# A minibinder against an AlpA family phage regulatory protein

The binder covers two neighboring surfaces of its target, an AlpA family phage regulatory protein. One is made of strands and loops, rich in arginine and lysine with some exposed hydrophobic side chains. The other is a helix and a nearby stretch of strand and loop.

Target sequence: MIEKYYRVKDLVNYPERPAKDYVDRSGRRRRLSHKPASTGLLNIAESTFWKMIRRGDFPEPTYLTASMPTWKESQIKQWLEQKGKQVA

Starting binder, 89 residues: GPDDPDGPVVTLVEDPDGNRKYVVNFKNAEGELLHMVMTPGELGIVFRPVSLAEARALEARPIAEPLYLPSDFSLEDIAEIIAAEIADQ

Co-folded model of the target and the binder:
């Protein structure tokens, strides 16, 4: 039985991104395309998520690669249960 | 950047082992400077938080001019830019 893992992109909300222009290192104009808004599992903004991480208010990640933090579904469920007790 | 002091700065560096990495400095909405390192992987562009000391040590060996971006660019936007840069190489 393989436990599900969640990446940051799976957990947080992203606002709609308008198309954006920028200049790359070689001086060439480039464009980031429009992206629709999306909602993650925790229904929180990415900035809020990083604040929680810095404060130690979220479980430590399991790194699938040297640069990819992930969280097991069980870690998230346990964290959500604990937060429900604190709020209630 | 030169025209936006609150914008992200993306620096391409070479670590002591000779591997290329991207160091990203950006300021959050609260004005706090954050340091991230991007390492390419099979699952795409991912950022890892690092200490100020580690970021400074890496930035001591730049390979190219820093990329300065407007302050409204997010980490996701930066990841996409880095991916495009890598694809062009």
């Amino acid at each position: 039985m393989i436990e599900k893992y969640y990446r940051v992109k799976d957990l947080v909300n992203y606002p709609e991104r308008p198309a954006k222009d920028y200049v790359d290192r070689s001086g060439r104009r480039r464009r980031l395309s429009h992206k629709p808004a999306s909602t993650g599992l925790l229904n929180i903004a990415e900035s809020t998520f990083w604040k929680m991480i810095r404060r130690g208010d979220f479980p430590e990640p399991t790194y699938l690669t040297a640069s990819m933090p992930t969280w097991k579904e069980s870690q998230i469920k346990q964290w959500l249960e604990q937060k429900g007790k604190q709020v209630a | 950047g030169p025209d936006d002091p609150d914008g992200p700065v993306v620096t391409l560096v070479e670590d002591p082992d000779g591997n290329r990495k991207y160091v990203v400095n950006f300021k959050n909405a609260e004005g706090e400077l954050l340091h991230m390192v991007m390492t390419p992987g099979e699952l795409g562009i991912v950022f890892r938080p690092v200490s100020l000391a580690e970021a400074r040590a890496l930035e001591a060996r730049p390979i190219a001019e820093p990329l300065y971006l407007p302050s409204d660019f997010s980490l996701e936007d930066i990841a996409e830019i880095i991916a495009a840069e890598i694809a062009d190489q």

All structures and binding outcomes here are predictions, with no measurements behind them. Each step changes the binder, starting from the best design so far, and is compared with that design.

## Step 1: F73Y/E85K

The predicted consequence of F73Y/E85K is much weaker binding. Loop residue F73 sits against target K20, Y22 and L32, while E85, in the binder's second helix, forms a salt bridge with target R25. The variant cannot be placed reliably. Lysine may repel R25, and the added hydroxyl may fit poorly, but the two effects cannot be separated.

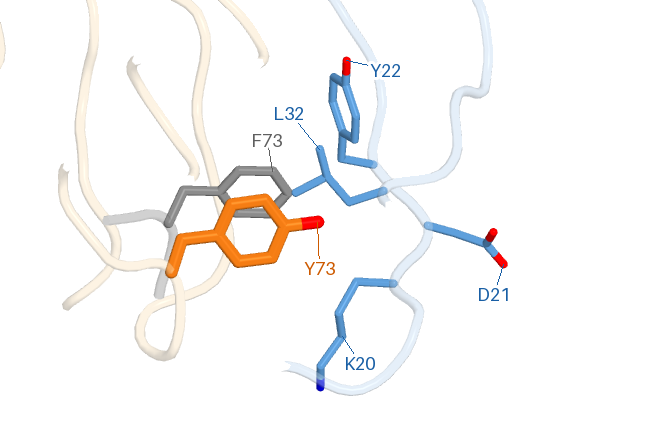
F73Y near target K20, Y22 and L32, with the old side chain gray, the new one orange and target residues blue. In every panel, a dashed line is a polar contact in that particular model; a bond that most other predictions lack is treated as absent in the text.

## Step 2: E80D/E85Q

The computed effect of E80D/E85Q on binding is unfavorable. In the second helix, the shorter D80 keeps the salt bridges to target R17 and K35 but no longer reaches target L32. Q85 trades the salt bridge with target R25 for a hydrogen bond. Either loss could outweigh the new packing of binder D77 against R17.

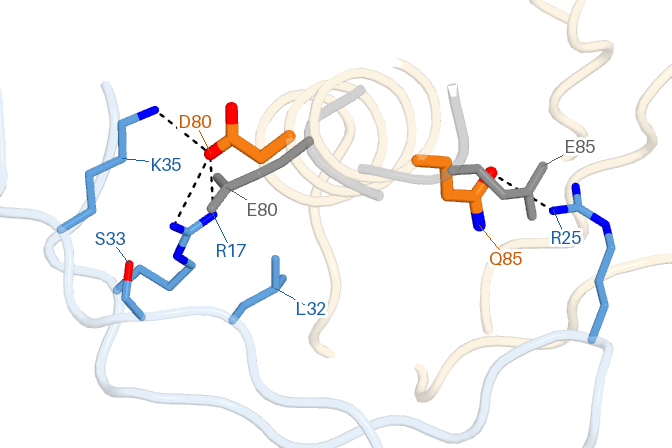
E80D/E85Q with target R17, R25, L32 and K35.

## Step 3: L67E

Once L67E is made, the modelled interaction is weakened. This loop leucine rests on target D24 and R25, and the glutamate variant has no dependable docking. Lost nonpolar contact and repulsion from D24 are both plausible causes.

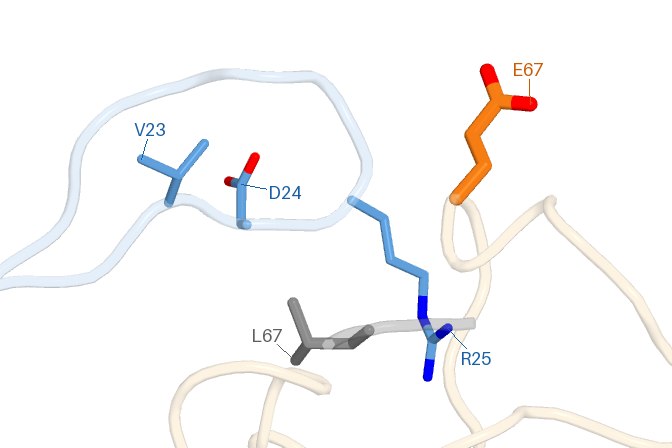
L67E, laid onto the earlier design's pose, beside target V23, D24 and R25.

## Step 4: E85Q

E85Q alone results in weaker predicted binding. Glutamine is about the size of glutamate but cannot form its salt bridge to target R25, which suggests that the charge matters. The variant's placement is too uncertain to describe new contacts.

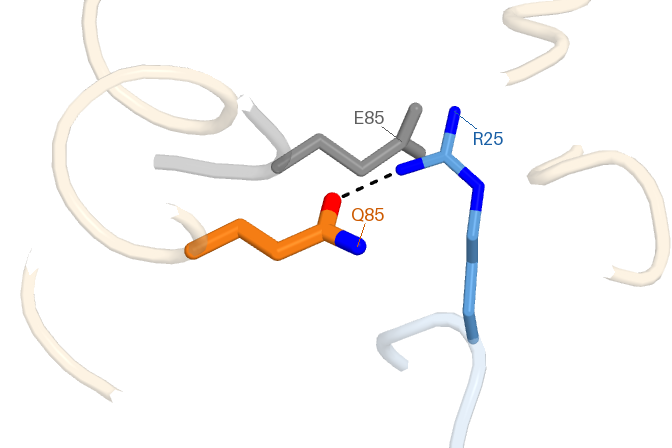
E85Q beside target R25.

## Step 5: I81T

The expected effect of I81T on binding is about nil, and the change is not kept. I81, in the second helix, touches target Y22 and L32. The smaller, more polar threonine holds only Y22, and binder E80 also loses touch with L32. This design apparently tolerates those losses.

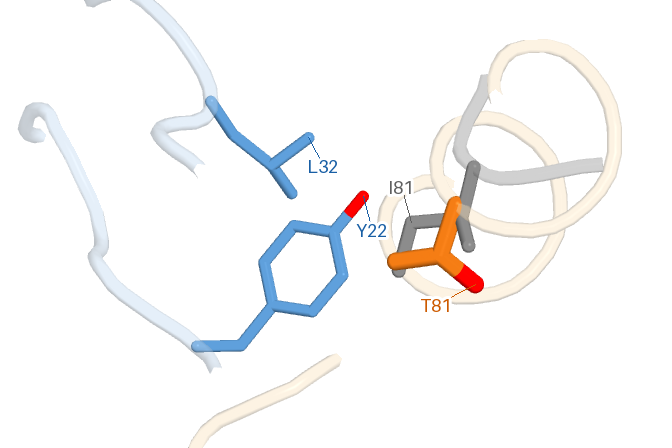
I81T with target Y22 and L32.

## Step 6: E32D/I81W

With E32D/I81W in place, the predicted interaction is badly undermined, and no trustworthy bound arrangement emerges. Shortening binder E32, in the third strand, could break its salt bridge with target R54. Tryptophan could be too bulky for the spot against target Y22 and L32. Either or both may be responsible.

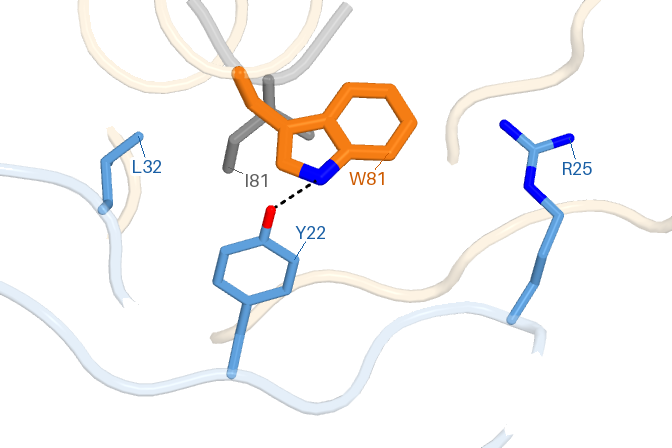
I81W near target Y22, R25 and L32.

## Step 7: L43D/S74T

The consequence of L43D/S74T is much stronger predicted binding, and both loop changes are carried forward. L43 only leans on target M68. D43 keeps that contact and adds a hydrogen bond to target T65 and a backbone hydrogen bond to target S67. S74 has no stable partner, while T74 just grazes target K20.

Elsewhere, binder L34 gains packing against target K51, and binder E42 a backbone hydrogen bond to S67. A short hydrogen-bond acceptor seems well suited to this polar patch, though neither change is tested alone.

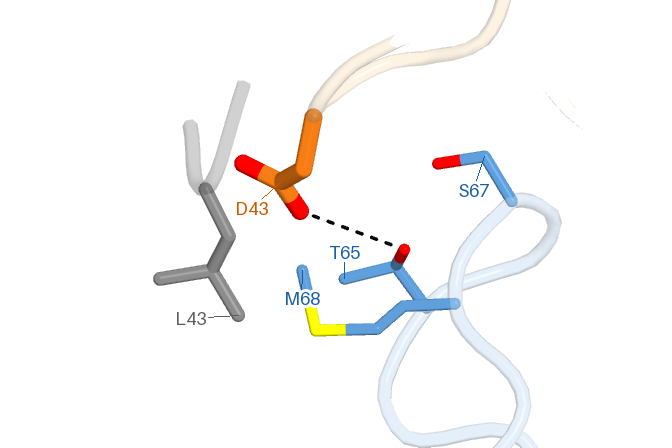
L43D with target T65, S67 and M68.

## Step 8: I81L

I81L has an unfavorable effect on computed binding. Leucine keeps target Y22 but loses target L32, while binder L75 picks up target W50. Threonine loses L32 at no clear cost in the earlier design, so that contact alone is an incomplete explanation.

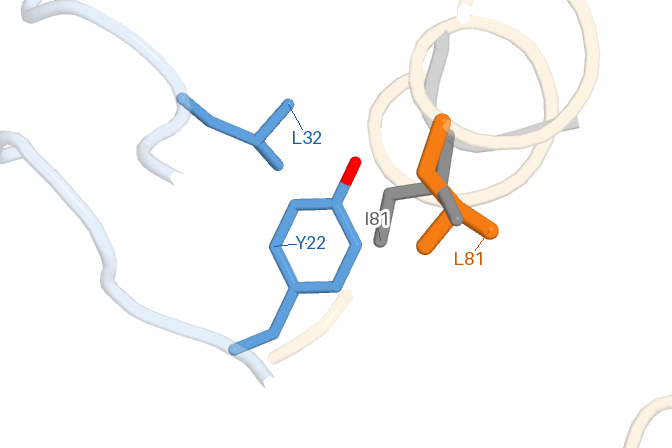
I81L beside target Y22 and L32.

## Step 9: D77K

Once D77K is made, the modelled interaction is far weaker. D77, in the second helix, forms salt bridges with both R17 and K20 of the target and lies against its L32. The variant has no reliable pose, probably because lysine turns two attractions into repulsions.

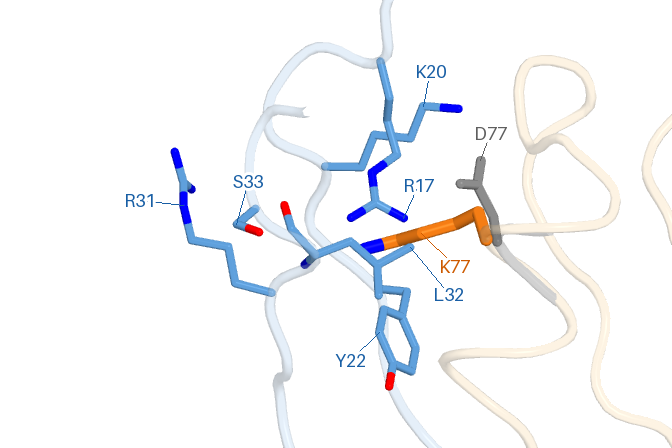
D77K, laid onto the earlier design's pose, with target R17, K20, Y22 and L32.

## Step 10: E65L

E65L leads to weaker predicted binding. This loop position makes a backbone hydrogen bond to target R25 with either side chain, so the contacts do not explain the result. Losing a negative charge near a basic surface may contribute.

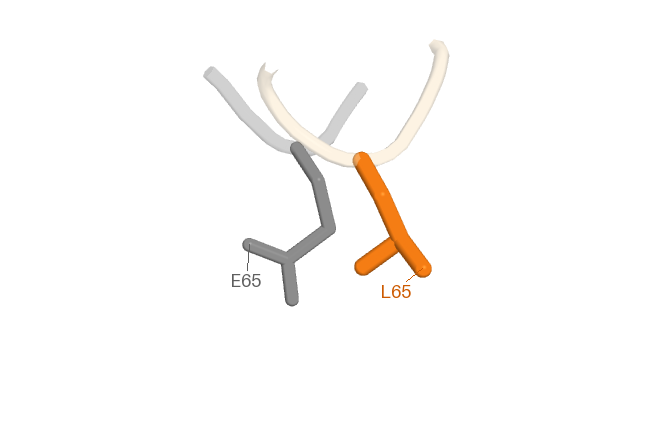
E65L, with no target residue close enough to be drawn.

## Step 11: G44Q

The computed effect of G44Q on binding is strongly unfavorable. This loop glycine has no lasting target contact, and glutamine only brushes target T65 and M68. However, the hydrogen bonds from binder E42 to target S67 and from binder D43 to T65 disappear, as does the packing of binder L34 against target K51. Glycine may permit a loop shape that positions its neighbors.

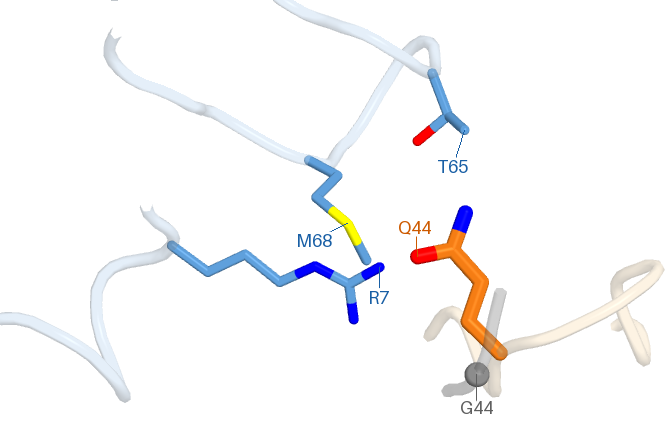
G44Q near target R7, T65 and M68.

## Step 12: L34Y

With L34Y, the predicted interaction is weakened. In the third strand, leucine contacts target S47 and K51, whereas tyrosine lies against target W50 and R54. Binder L33 gains a backbone hydrogen bond to R54, and binder V46 meets target M68.

In exchange, binder E32 stops packing against K51, and binder E42 and D43 lose their hydrogen bonds to target S67 and T65. The larger ring seems to shift the interface at a net cost.

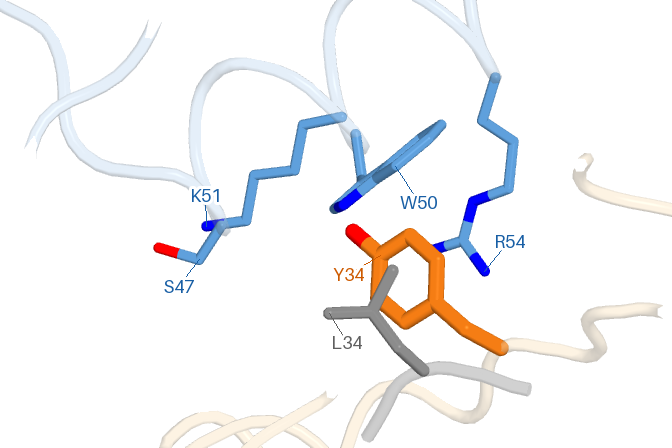
L34Y with target S47, W50, K51 and R54.

## Step 13: E30Y

The modelled consequence of E30Y is much weaker binding. Binder E30, in a loop, pairs with target K51 in the starting design but has no persistent contact by now, and tyrosine makes none either. Binder E32 and L34 lose their packing against K51, and binder E42 its backbone bond to target S67, so the damage looks indirect.

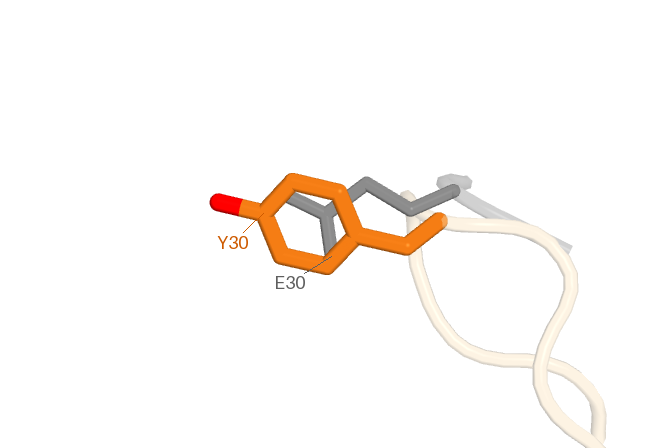
E30Y, with the old binder laid onto the new pose and no target residue close enough to be drawn.

## Step 14: I81V

For I81V, the predicted effect on binding is unfavorable. Valine, one carbon smaller, still touches target Y22 and L32, although binder E32 no longer packs against target K51. The local contacts offer no clear reason for the decline.

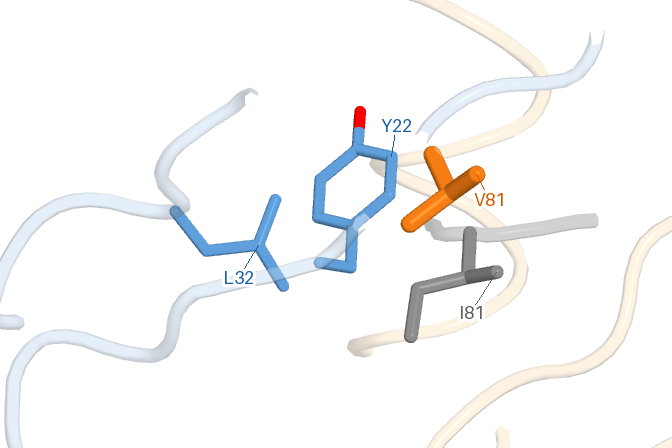
I81V with target Y22 and L32.

## Step 15: E30N

Once E30N is made, the computed interaction is strengthened, and the change is kept. Neither side chain holds a regular contact with the target, and binder L34 loses its packing against target K51, so the contacts do not account for the gain. A small, neutral polar residue may suit this loop better than glutamate or tyrosine.

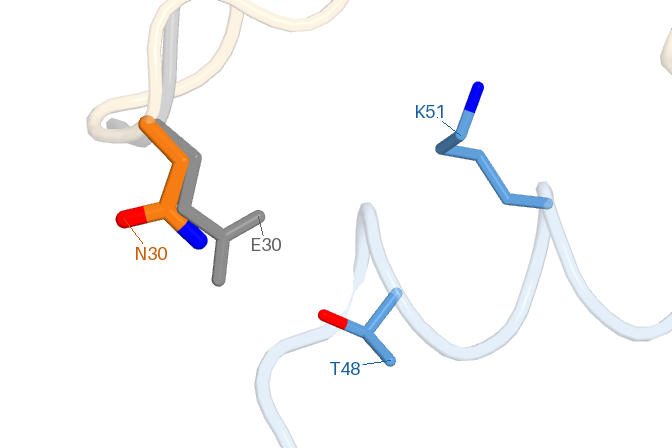
E30N near target T48 and K51.

## Step 16: E76S

E76S brings stronger predicted binding and is carried forward. This second-helix position gives up a salt bridge to target K35, stays against target Y14 and gains a backbone hydrogen bond to target E46. Binder L34 loses contact with target S47. A small, uncharged side chain may let the helix approach the acidic E46 more easily.

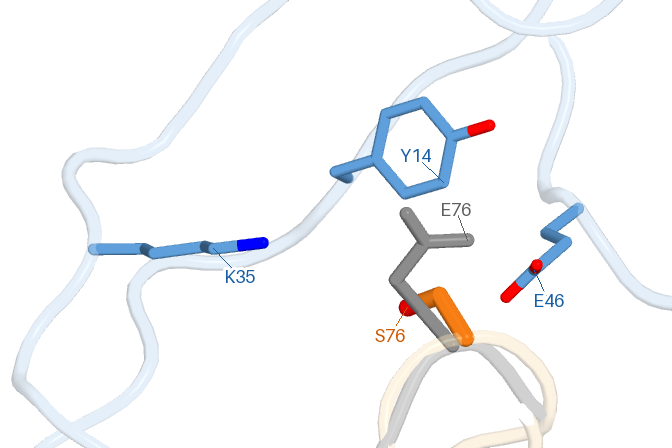
E76S with target Y14, K35 and E46.

## Step 17: L75F

The expected effect of L75F on binding is highly unfavorable. L75, in the second helix, fits against target E46 and S47, while phenylalanine moves to target W50. Hydrogen bonds from binder N28 to S47 and from binder S76 to E46 are lost, along with the packing of binder E32 against target K51. The ring probably disturbs the close fit along the target helix.

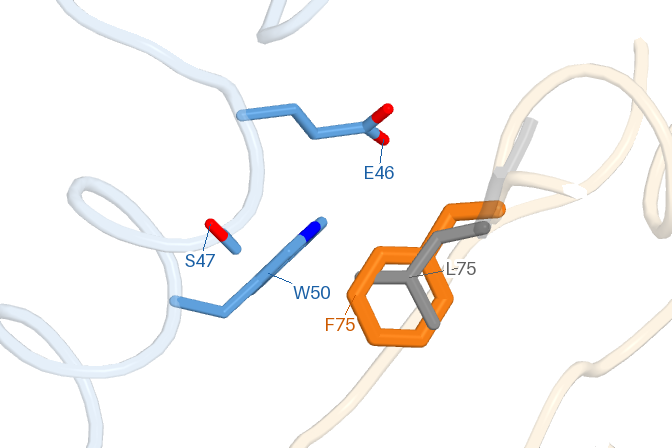
L75F beside target E46, S47 and W50.

## Step 18: D72Y

After D72Y, the modelled interaction is about as strong as in the best design so far, so D72 stays. The loop's backbone hydrogen bond to target K20 survives, and tyrosine adds packing against that lysine without clear benefit. A backbone contact may make the side chain less important here.

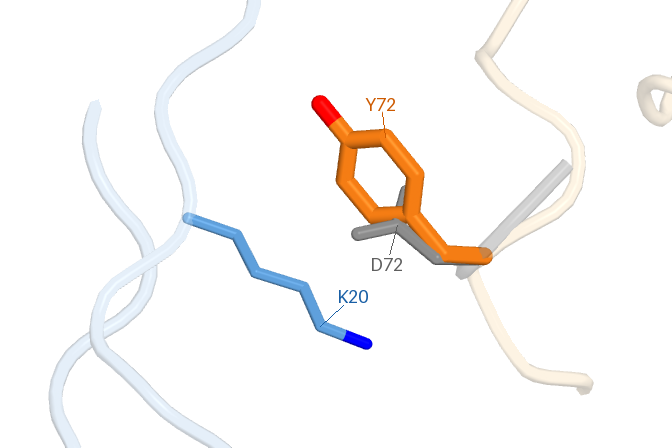
D72Y beside target K20.

## Step 19: E80W

The predicted consequence of E80W is much weaker binding. Tryptophan keeps the contact with target L32 but forfeits the salt bridges to target R17 and K35, and binder N28 loses its hydrogen bond to target S47. Hydrophobic bulk appears to be a poor substitute for an acid between two basic residues.

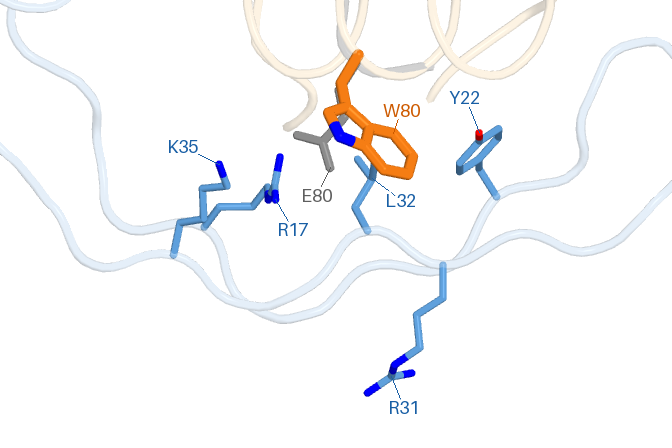
E80W with target R17, Y22, L32 and K35.

## The best design and what this target wants

The best design carries E30N/L43D/S74T/E76S. It is predicted to bind far better than the start, with a confidently modelled interface.

Final sequence: GPDDPDGPVVTLVEDPDGNRKYVVNFKNANGELLHMVMTPGEDGIVFRPVSLAEARALEARPIAEPLYLPSDFTLSDIAEIIAAEIADQ

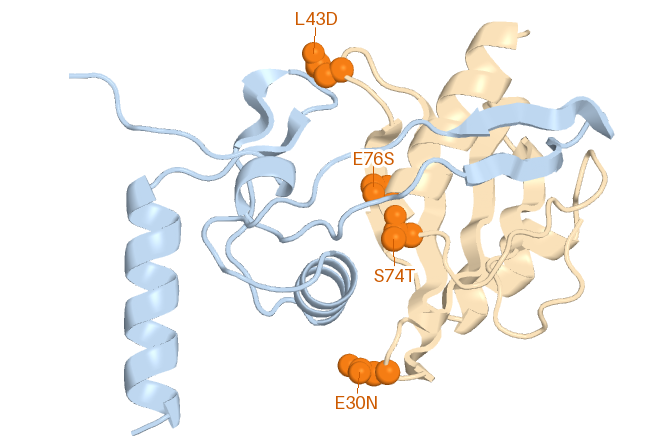
The whole final complex, with the target pale blue, the binder pale orange and the side chains that differ from the start as orange spheres.

The predictions favor acids on the binder's second helix where it faces basic target residues: D77 for target R17 and K20, E80 for target R17 and K35, and E85 for target R25. Beside them, binder L67, L69, F73 and I81 cover target Y22, D24 and L32. Nothing tried at binder position 81 beats isoleucine, although threonine roughly matches it in the starting design.

Near the target helix, the predictions prefer leucine to the aromatic rings tried at binder positions 34 and 75, serine to glutamate at 76, and asparagine at 30. At target T65, S67 and M68, they favor a hydrogen-bonding binder loop with G44 and D43, the latter tested only together with T74.

The changes to avoid, by these predictions, are removing or reversing the charge at binder positions 77, 80 and 85, putting an acid at 67 or leucine at 65, and adding bulk at 30, 34, 44 or 75, where a larger side chain can cost contacts elsewhere in the interface.